Substitutions in a nanobody directed at a bacterial DUF448 domain-containing protein

A lysine in one of the target's loops stood out at the binding site, offering both a positive charge and a long aliphatic stem beside a group of hydrophobic side chains. The target was a bacterial DUF448 domain-containing protein, possibly a single domain of it, and the binder was a nanobody (VHH). All structures and outcomes were computed, and none was measured in a laboratory.

Target sequence: MLATAAKPLKKRSTGPLRTCLACHAKKAKNDLCRFAVTREGVLVLDKAYRLDGRGAYACLDSACIQRLLRNTKKLHKAFRRQNLKVSEDLHAIFRSGE

Starting binder: QVQLVESGGGLVQAGDSLRLSCAASGRNFEYYNIGWFRQALGKEREFVAVIRGFNGVTYYTDSVKGRFTISRDNAKNTVYLQMNSLKPEDTAVYYCARNRRKLTTSLFSESDYAYWGQGTQVTVSS

The predicted pose of the binder on its target:
Amino acid sequence: MLATAAKPLKKRSTGPLRTCLACHAKKAKNDLCRFAVTREGVLVLDKAYRLDGRGAYACLDSACIQRLLRNTKKLHKAFRRQNLKVSEDLHAIFRSGE
Amino acid sequence: QVQLVESGGGLVQAGDSLRLSCAASGRNFEYYNIGWFRQALGKEREFVAVIRGFNGVTYYTDSVKGRFTISRDNAKNTVYLQMNSLKPEDTAVYYCARNRRKLTTSLFSESDYAYWGQGTQVTVSS
């Protein structure tokens, strides 16, 4: 299917852009994943964009997300926390392959 | 082992509606893109619609926009294709497909999909 005309009804890149912390691309929220940190210092997915506080964004792509989750210095800087915890369960969600 | 099973096809008249279902097995269903493709007799299989994993964003080929709606129920590991205002040109075998890897940006190419259902026939008569 070389010449697919499968572009969506949704607007391209017209909403506010956010920067992927892994690859630095600027994208609309539909193409990004938001992470937040709980009171206990645990990094979590914020699928509904409802958690308070700072957010960090990555492309909705497992390579970008894995790269961010493994970069503890960047995460500490983004959330201004030294004792930030990334669970193995969170890593496992985005690990490539099944 | 991932399996996909389509259902809901049939013979209808132009203007009618049908709802196709795609039941998937396997873990982590919510993080996979699920697409619908169709193949009319004598033609190549073509993209129809896709619902993205994680955030549920949908995309449609132009000829079905406004008539077809794709949705998912992650609790039931199922994707639906609601087909309204059916036309004879919609006659085809409809296949659901799941992509190979979680959270990929490739949505529209057959080659991005590793697992396919057996297909369900939709026939729309005048």
């Amino acid at each position: 299917m070389l010449a697919t005309a499968a572009k969506p009804l949704k607007k391209r890149s017209t909403g506010p852009l956010r920067t992927c912390l892994a690859c630095h691309a600027k994208k609309a929220k539909n193409d990004l994943c938001r992470f937040a940190v709980t009171r206990e210092g645990v990094l979590v997915l914020d699928k509904a964009y409802r958690l308070d506080g700072r957010g960090a964004y990555a492309c909705l792509d497992s390579a970008c997300i894995q790269r961010l989750l493994r970069n503890t210095k960047k995460l500490h800087k983004a959330f201004r926390r030294q004792n930030l915890k990334v669970s193995e369960d969170l890593h496992a969600i985005f690990r490539s392959g099944e | 082992q991932v399996q996909l099973v389509e259902s809901g096809g049939g013979l209808v008249q132009a203007g009618d509606s049908l709802r196709l279902s795609c039941a998937a097995s396997g873990r982590n269903f919510e993080y996979y893109n699920i697409g619908w493709f169709r193949q009319a007799l004598g033609k190549e299989r073509e993209f129809v619609a896709v619902i993205r994993g994680f955030n549920g964003v949908t995309y449609y080929t132009d000829s079905v926009k406004g008539r077809f709606t794709i949705s998912r129920d992650n609790a039931k590991n199922t994707v639906y294709l609601q087909m309204n205002s059916l036309k004879p040109e919609d006659t085809a075998v409809y296949y659901c497909a799941r992509n190979r890897r979680k959270l990929t940006t490739s949505l529209f190419s057959e080659s991005d999909y590793a697992y396919w259902g057996q297909g369900t026939q939709v026939t729309v008569s005048s």

Numbering ran sequentially along each chain rather than by an antibody scheme. The lysine was target K47. Every substitution was made in the binder, and each design was built on and compared with the best so far, called the working design.

(1) The complex formed with R to N at position 98, R to T at position 101 and F to W at position 108 was likely looser than the starting one. Of these CDR3 residues, only R101 had even grazed the target, at G97. No reliable pose emerged, and the contacts did not explain why.

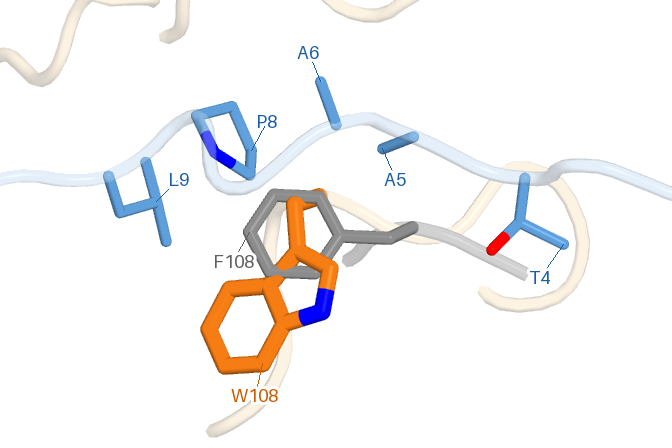
F to W at binder position 108 near target P8 and L9, with the old side chain gray, the new one orange and target residues blue. These views use one predicted model apiece and draw its polar contacts as dashes; some don't hold up in repeat predictions, and the text doesn't count them.

(2) There was reason to expect that Y to L at position 31, G to Y at position 53 and K to L at position 102 weakened binding. Y31 in CDR1 had rested on target I93, K102 had hydrogen-bonded to the backbone of target A92 and I93, and G53 had made no steady contact. The variant could not be placed confidently, and no substitution could be singled out.

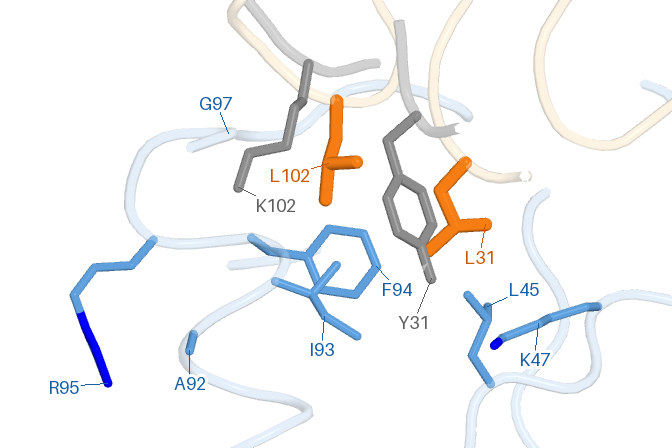
Substitutions at binder positions 31 and 102, with target A92, I93 and F94.

(3) For the binder carrying E to Y at position 30 and F to E at position 54, association was predicted to be disfavored. E30 in CDR1 had formed a salt bridge with target K47, while F54 in CDR2 had lain against target C33, L45, K47 and L60. The new pose was uncertain, plausibly because an ion pair was removed and a charge introduced into largely nonpolar surroundings.

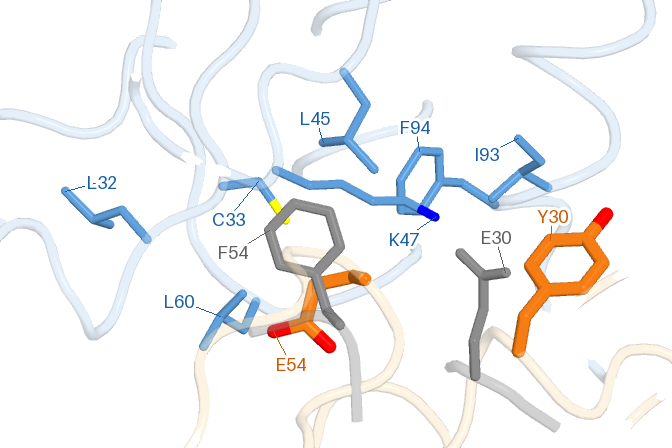
Substitutions at binder positions 30 and 54, with target L45, K47 and L60.

(4) With N to M at position 55, T to I at position 58 and R to N at position 98, the complex was likely looser. Only N55 had held a steady contact, a hydrogen bond to the backbone of target N30. Methionine lacks the amide for such a bond, which may have contributed to the absence of a dependable pose.

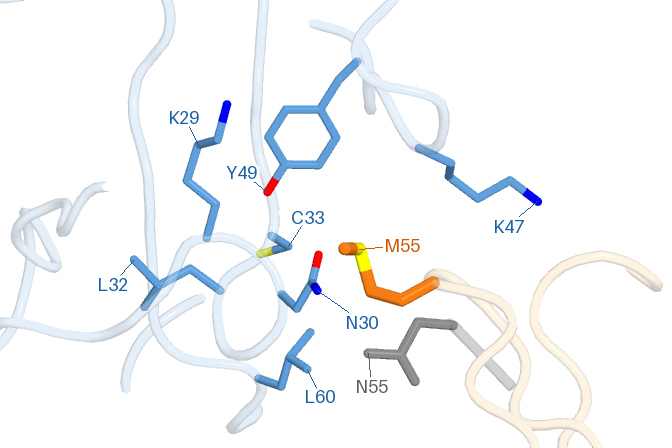
N to M at binder position 55, with target N30 and L32.

(5) E to G at position 30 and F to Y at position 54 were expected to make binding weaker. Glycine could not pair with target K47, and tyrosine added a hydroxyl to a ring that had sat among target C33, L45 and L60. Either could have left the pose unresolved.

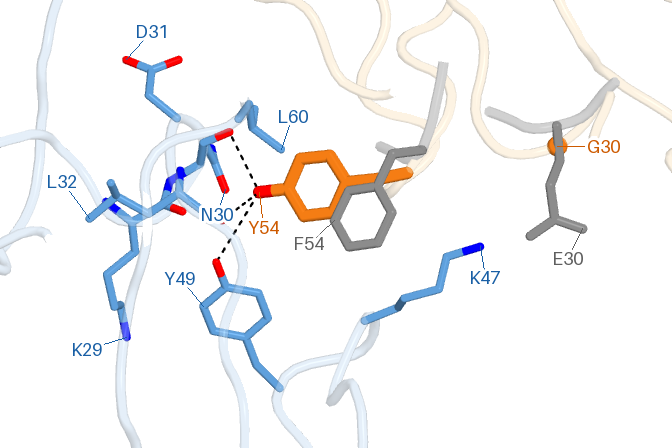
Substitutions at binder positions 30 and 54, with target K47 and L60.

(6) For the binder with R to Q at position 52 and Y to G at position 59, the modelled association was less favorable. R52 in CDR2 had bonded to the backbone of target N30 and paired with target D31, which Y59 only brushed. No credible pose remained, perhaps because glutamine is shorter and uncharged.

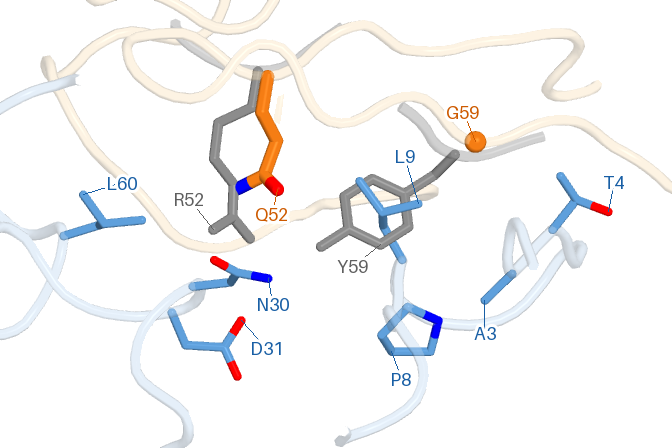
Substitutions at binder positions 52 and 59, with target N30 and D31.

(7) The complex bearing Y to R at position 32, L to P at position 103 and F to L at position 108 was likely looser. Y32 had leaned on target E98, and F108 had lacked a steady partner. L103 in CDR3 had nestled against target L60, D61 and F94, with a main-chain hydrogen bond to target S62. Proline has no backbone NH and restricts loop shape, a possible reason why placement was uncertain.

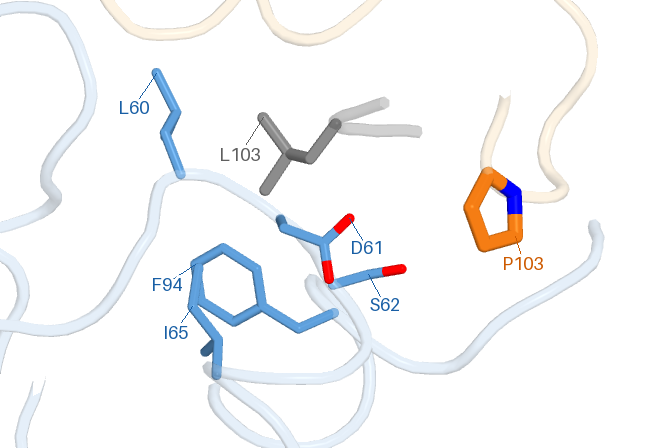
L to P at binder position 103, overlaid on the earlier pose, with target L60, S62 and F94.

(8) There was reason to expect that Y to L at position 59, K to N at position 102 and L to I at position 103 weakened binding. Asparagine might not have reached the target backbone at A92 and I93, and isoleucine, branching nearer the main chain, might have fitted target L60 and F94 poorly. Without a trustworthy pose, both ideas remained conjecture.

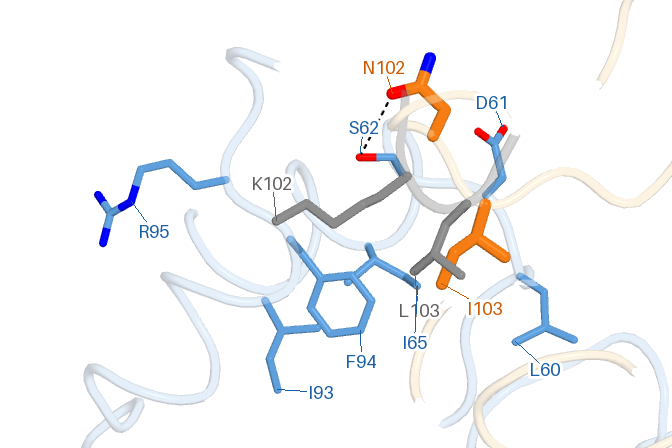
Substitutions at binder positions 102 and 103, with target L60, I93 and F94.

(9) For the binder carrying Y to F at position 32, predicted association was about on par with the working design. The pose shifted, and the ring now only skimmed target E98, suggesting that the hydroxyl mattered little at this stage. The starting binder remained the working design.

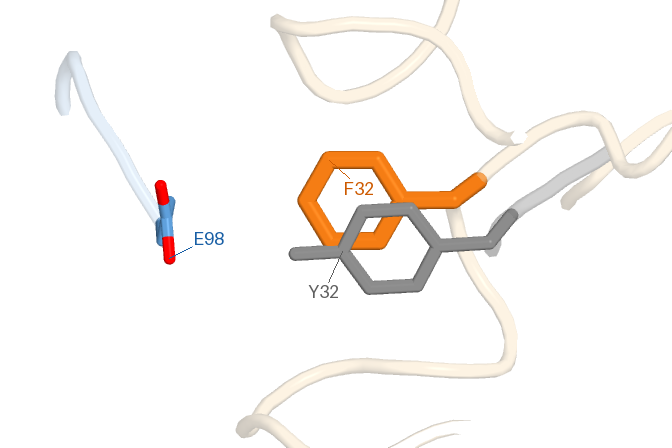
Y to F at binder position 32, with target E98.

(10) The complex with K to V at position 102 was likely tighter. Lysine's bonds to the backbone of target A92 and I93 gave way to valine packing against target F94, with a main-chain bond to target S62. As the pose shifted, binder Y32 left target E98, and binder R52 lost target N30 and D31. A compact nonpolar side chain apparently suited this surface enough to outweigh those losses. This became the working design.

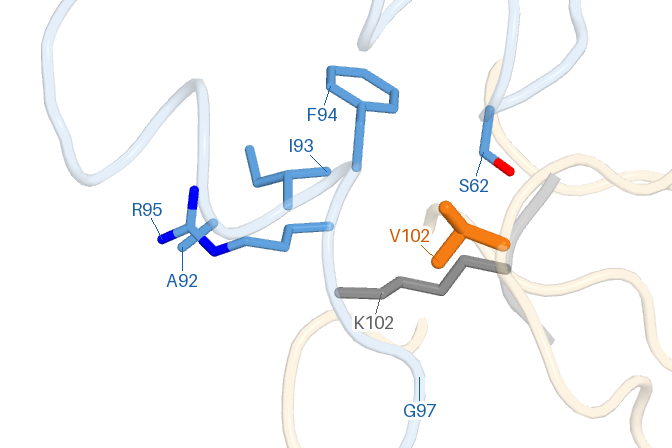
K to V at binder position 102, with target S62, I93 and F94.

(11) N to F at position 28, F to T at position 54 and N to T at position 99 were expected to strengthen binding. In CDR1, N28 had touched target I93, whereas F28 covered target D89, A92 and I93. The smaller T54 met target L45 and F94, and position 99 stayed without steady contact. In the shifted pose, binder N55 bonded to the backbone of target L32, and binder E30 and Y31 lay against target K47, although the E30 salt bridge and the bond from binder V102 to target S62 disappeared. Broader coverage of the helix may have helped, but no substitution was isolated. All three were carried forward.

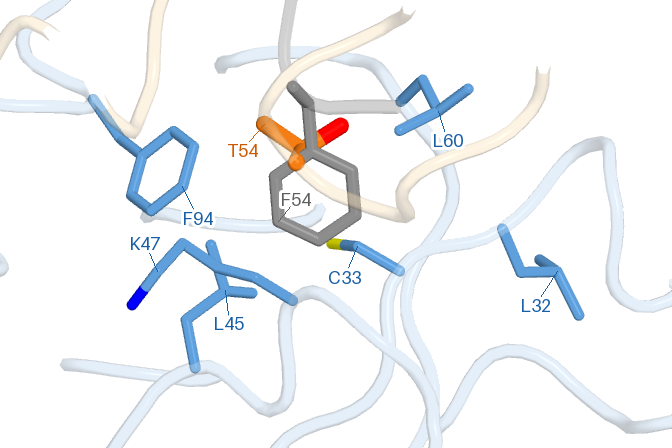
F to T at binder position 54, with target L45, L60 and F94.

(12) For the binder carrying T to Y at position 54, association was predicted to be strongly disfavored. Threonine had fitted against target L45 and F94, while tyrosine yielded no convincing pose. The long, hydroxyl-tipped ring probably overfilled this space, consistent with design 5.

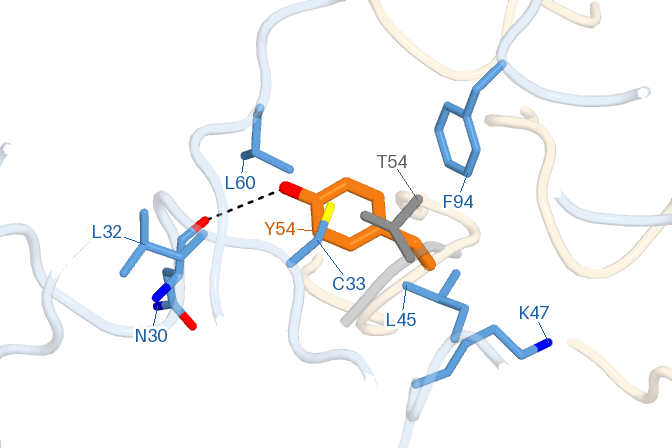
T to Y at binder position 54, with target L45 and F94.

(13) With E to M at position 30 and R to G at position 52, the complex was likely much looser. E30 had lain along target K47, and R52 now rested on target L60. Removing both the acid beside the lysine and the side chain covering the leucine may have been why no pose was well supported.

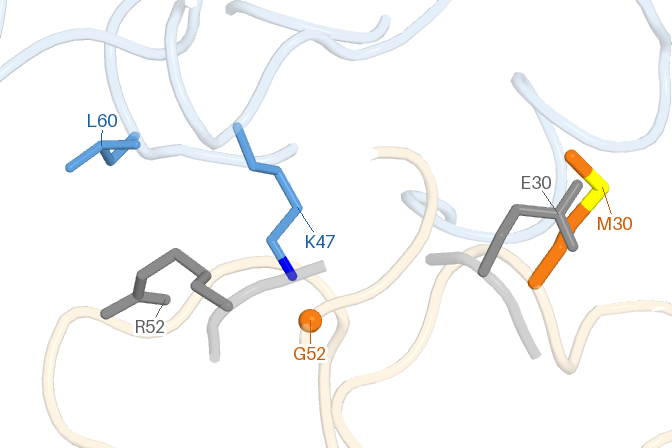
Substitutions at binder positions 30 and 52, with target K47 and L60.

(14) There was reason to expect that E to D at position 30 and L to F at position 103 made binding stronger. The shorter acid stayed against target K47 and restored the salt bridge. F103 kept leucine's partners, target L60, D61, S62, I65 and F94, and may have filled the space among them better. Binder Y31 gained target F94 as binder T54 lost it, binder Y32 reached target I93, and binder framework residue R72 bonded to the backbone of target K47. Both substitutions entered the working design, their separate contributions unknown.

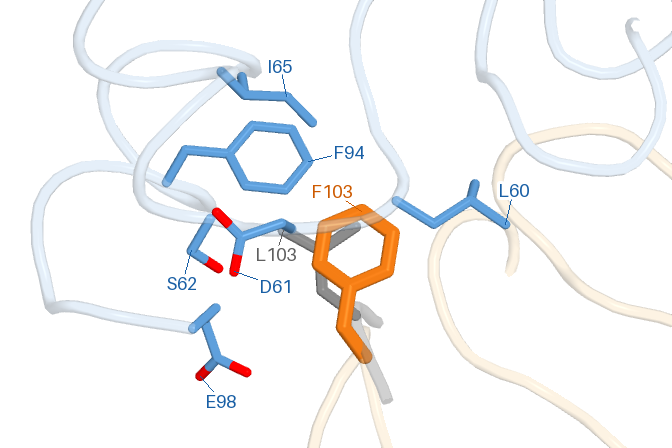
L to F at binder position 103, with target L60, I65 and F94.

(15) For the binder with F to N at position 28 and V to A at position 102, predicted association was less favorable. N28 retained target D89 and I93 but not A92. Alanine kept valine's main-chain bond to target E98 but lost its packing on target I93 and E98. Binder Y31 moved from target F94 to D89, and binder F103 withdrew from target L60 and D61. Reduced nonpolar coverage was a plausible cause.

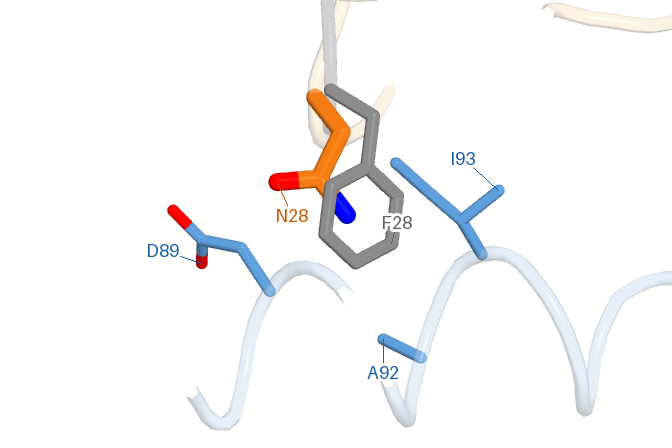
F to N at binder position 28, with target D89, A92 and I93.

(16) The complex bearing R to Y at position 101 and V to E at position 102 was likely far looser. R101 had only brushed target G97 and E98, whereas V102 had pressed against target I93 and E98. The variant had no dependable pose, possibly because a carboxylate was unwelcome between a hydrophobic residue and another acid.

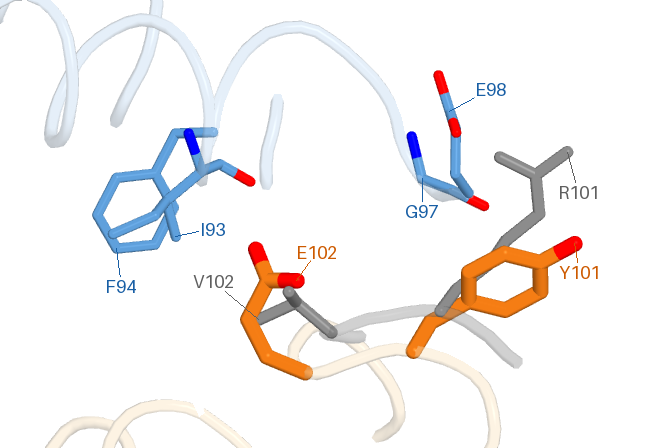
Substitutions at binder positions 101 and 102, with target I93 and E98.

(17) R to L at position 52 and R to K at position 101 were expected to weaken binding greatly. L52 scarcely reached target L60, on which arginine had rested, and K101 stayed as marginal to target G97 and E98 as R101 had been. Binder R72 lost its bond to target K47. These modest changes did not fully explain so large an effect.

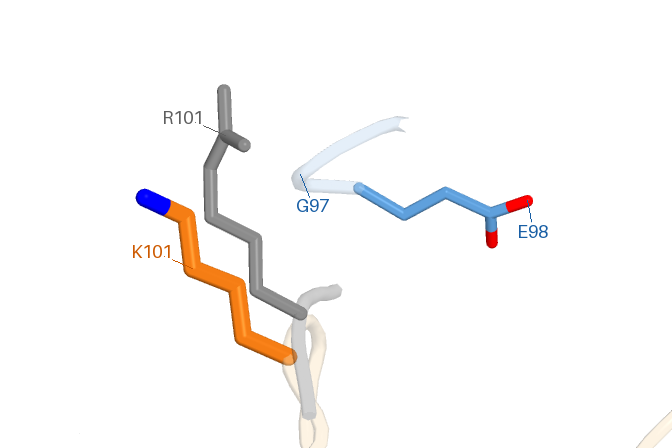
R to K at binder position 101, with target G97 and E98.

(18) For the binder carrying F to M at position 28, modelled association was roughly on par with the working design, which was retained. Methionine covered the same target residues, D89, A92 and I93, suggesting that nonpolar bulk mattered more than aromaticity. The pose shifted, with binder Y31 trading target F94 for D89, binder T54 gaining target L60, and binder Y32 and G56 losing target I93 and K47, respectively.

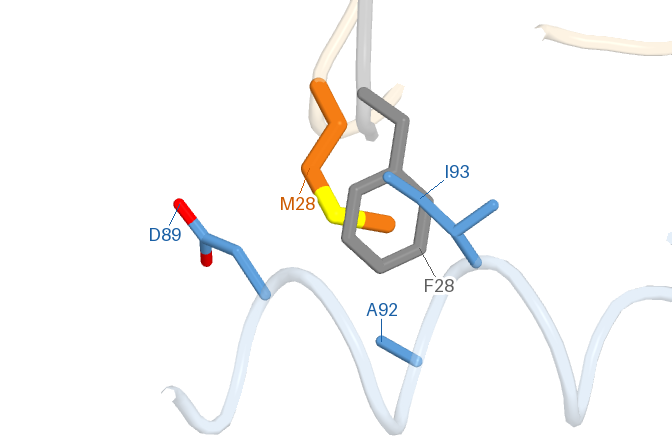
F to M at binder position 28, with target D89, A92 and I93.

Design 14 was the best overall, with a confidently modelled interface and far better predicted binding than the start. It differed from the starting binder by F28, D30, T54, T99, V102 and F103.

Final binder: QVQLVESGGGLVQAGDSLRLSCAASGRFFDYYNIGWFRQALGKEREFVAVIRGTNGVTYYTDSVKGRFTISRDNAKNTVYLQMNSLKPEDTAVYYCARTRRVFTTSLFSESDYAYWGQGTQVTVSS

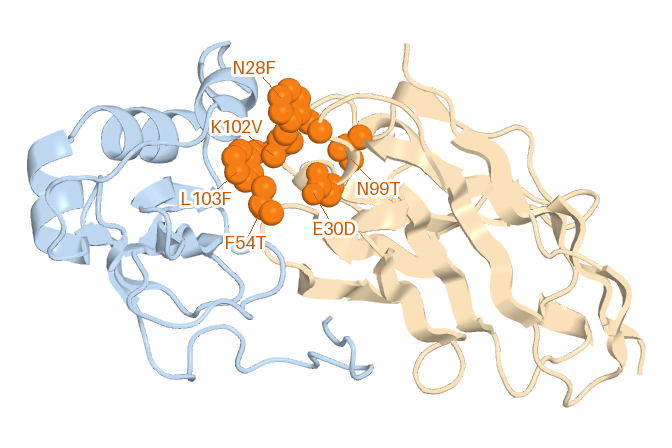
The final complex, with the target pale blue, the binder pale orange and the side chains that differ from the start as orange spheres.

The predictions favored nonpolar coverage of the target's helical residues: phenylalanine or methionine at binder position 28 over target A92 and I93, a compact valine at 102 beside target I93, and phenylalanine at 103 against target L60, I65 and F94. They also favored an acid at position 30 for target K47, threonine at 54 against target L45, and the long arginine at 52 on target L60. Around these, binder Y31 and Y32 lay on target I93, binder R27 paired with target D89, and binder N55, G56 and R72 bonded to the target's backbone.

The clearest thing to avoid was tyrosine at position 54. Other warnings came only from combined substitutions and were less certain: losing the acid at 30 or the arginine at 52, glutamate at 54, proline or isoleucine at 103, and leucine, asparagine, alanine or glutamate at 102.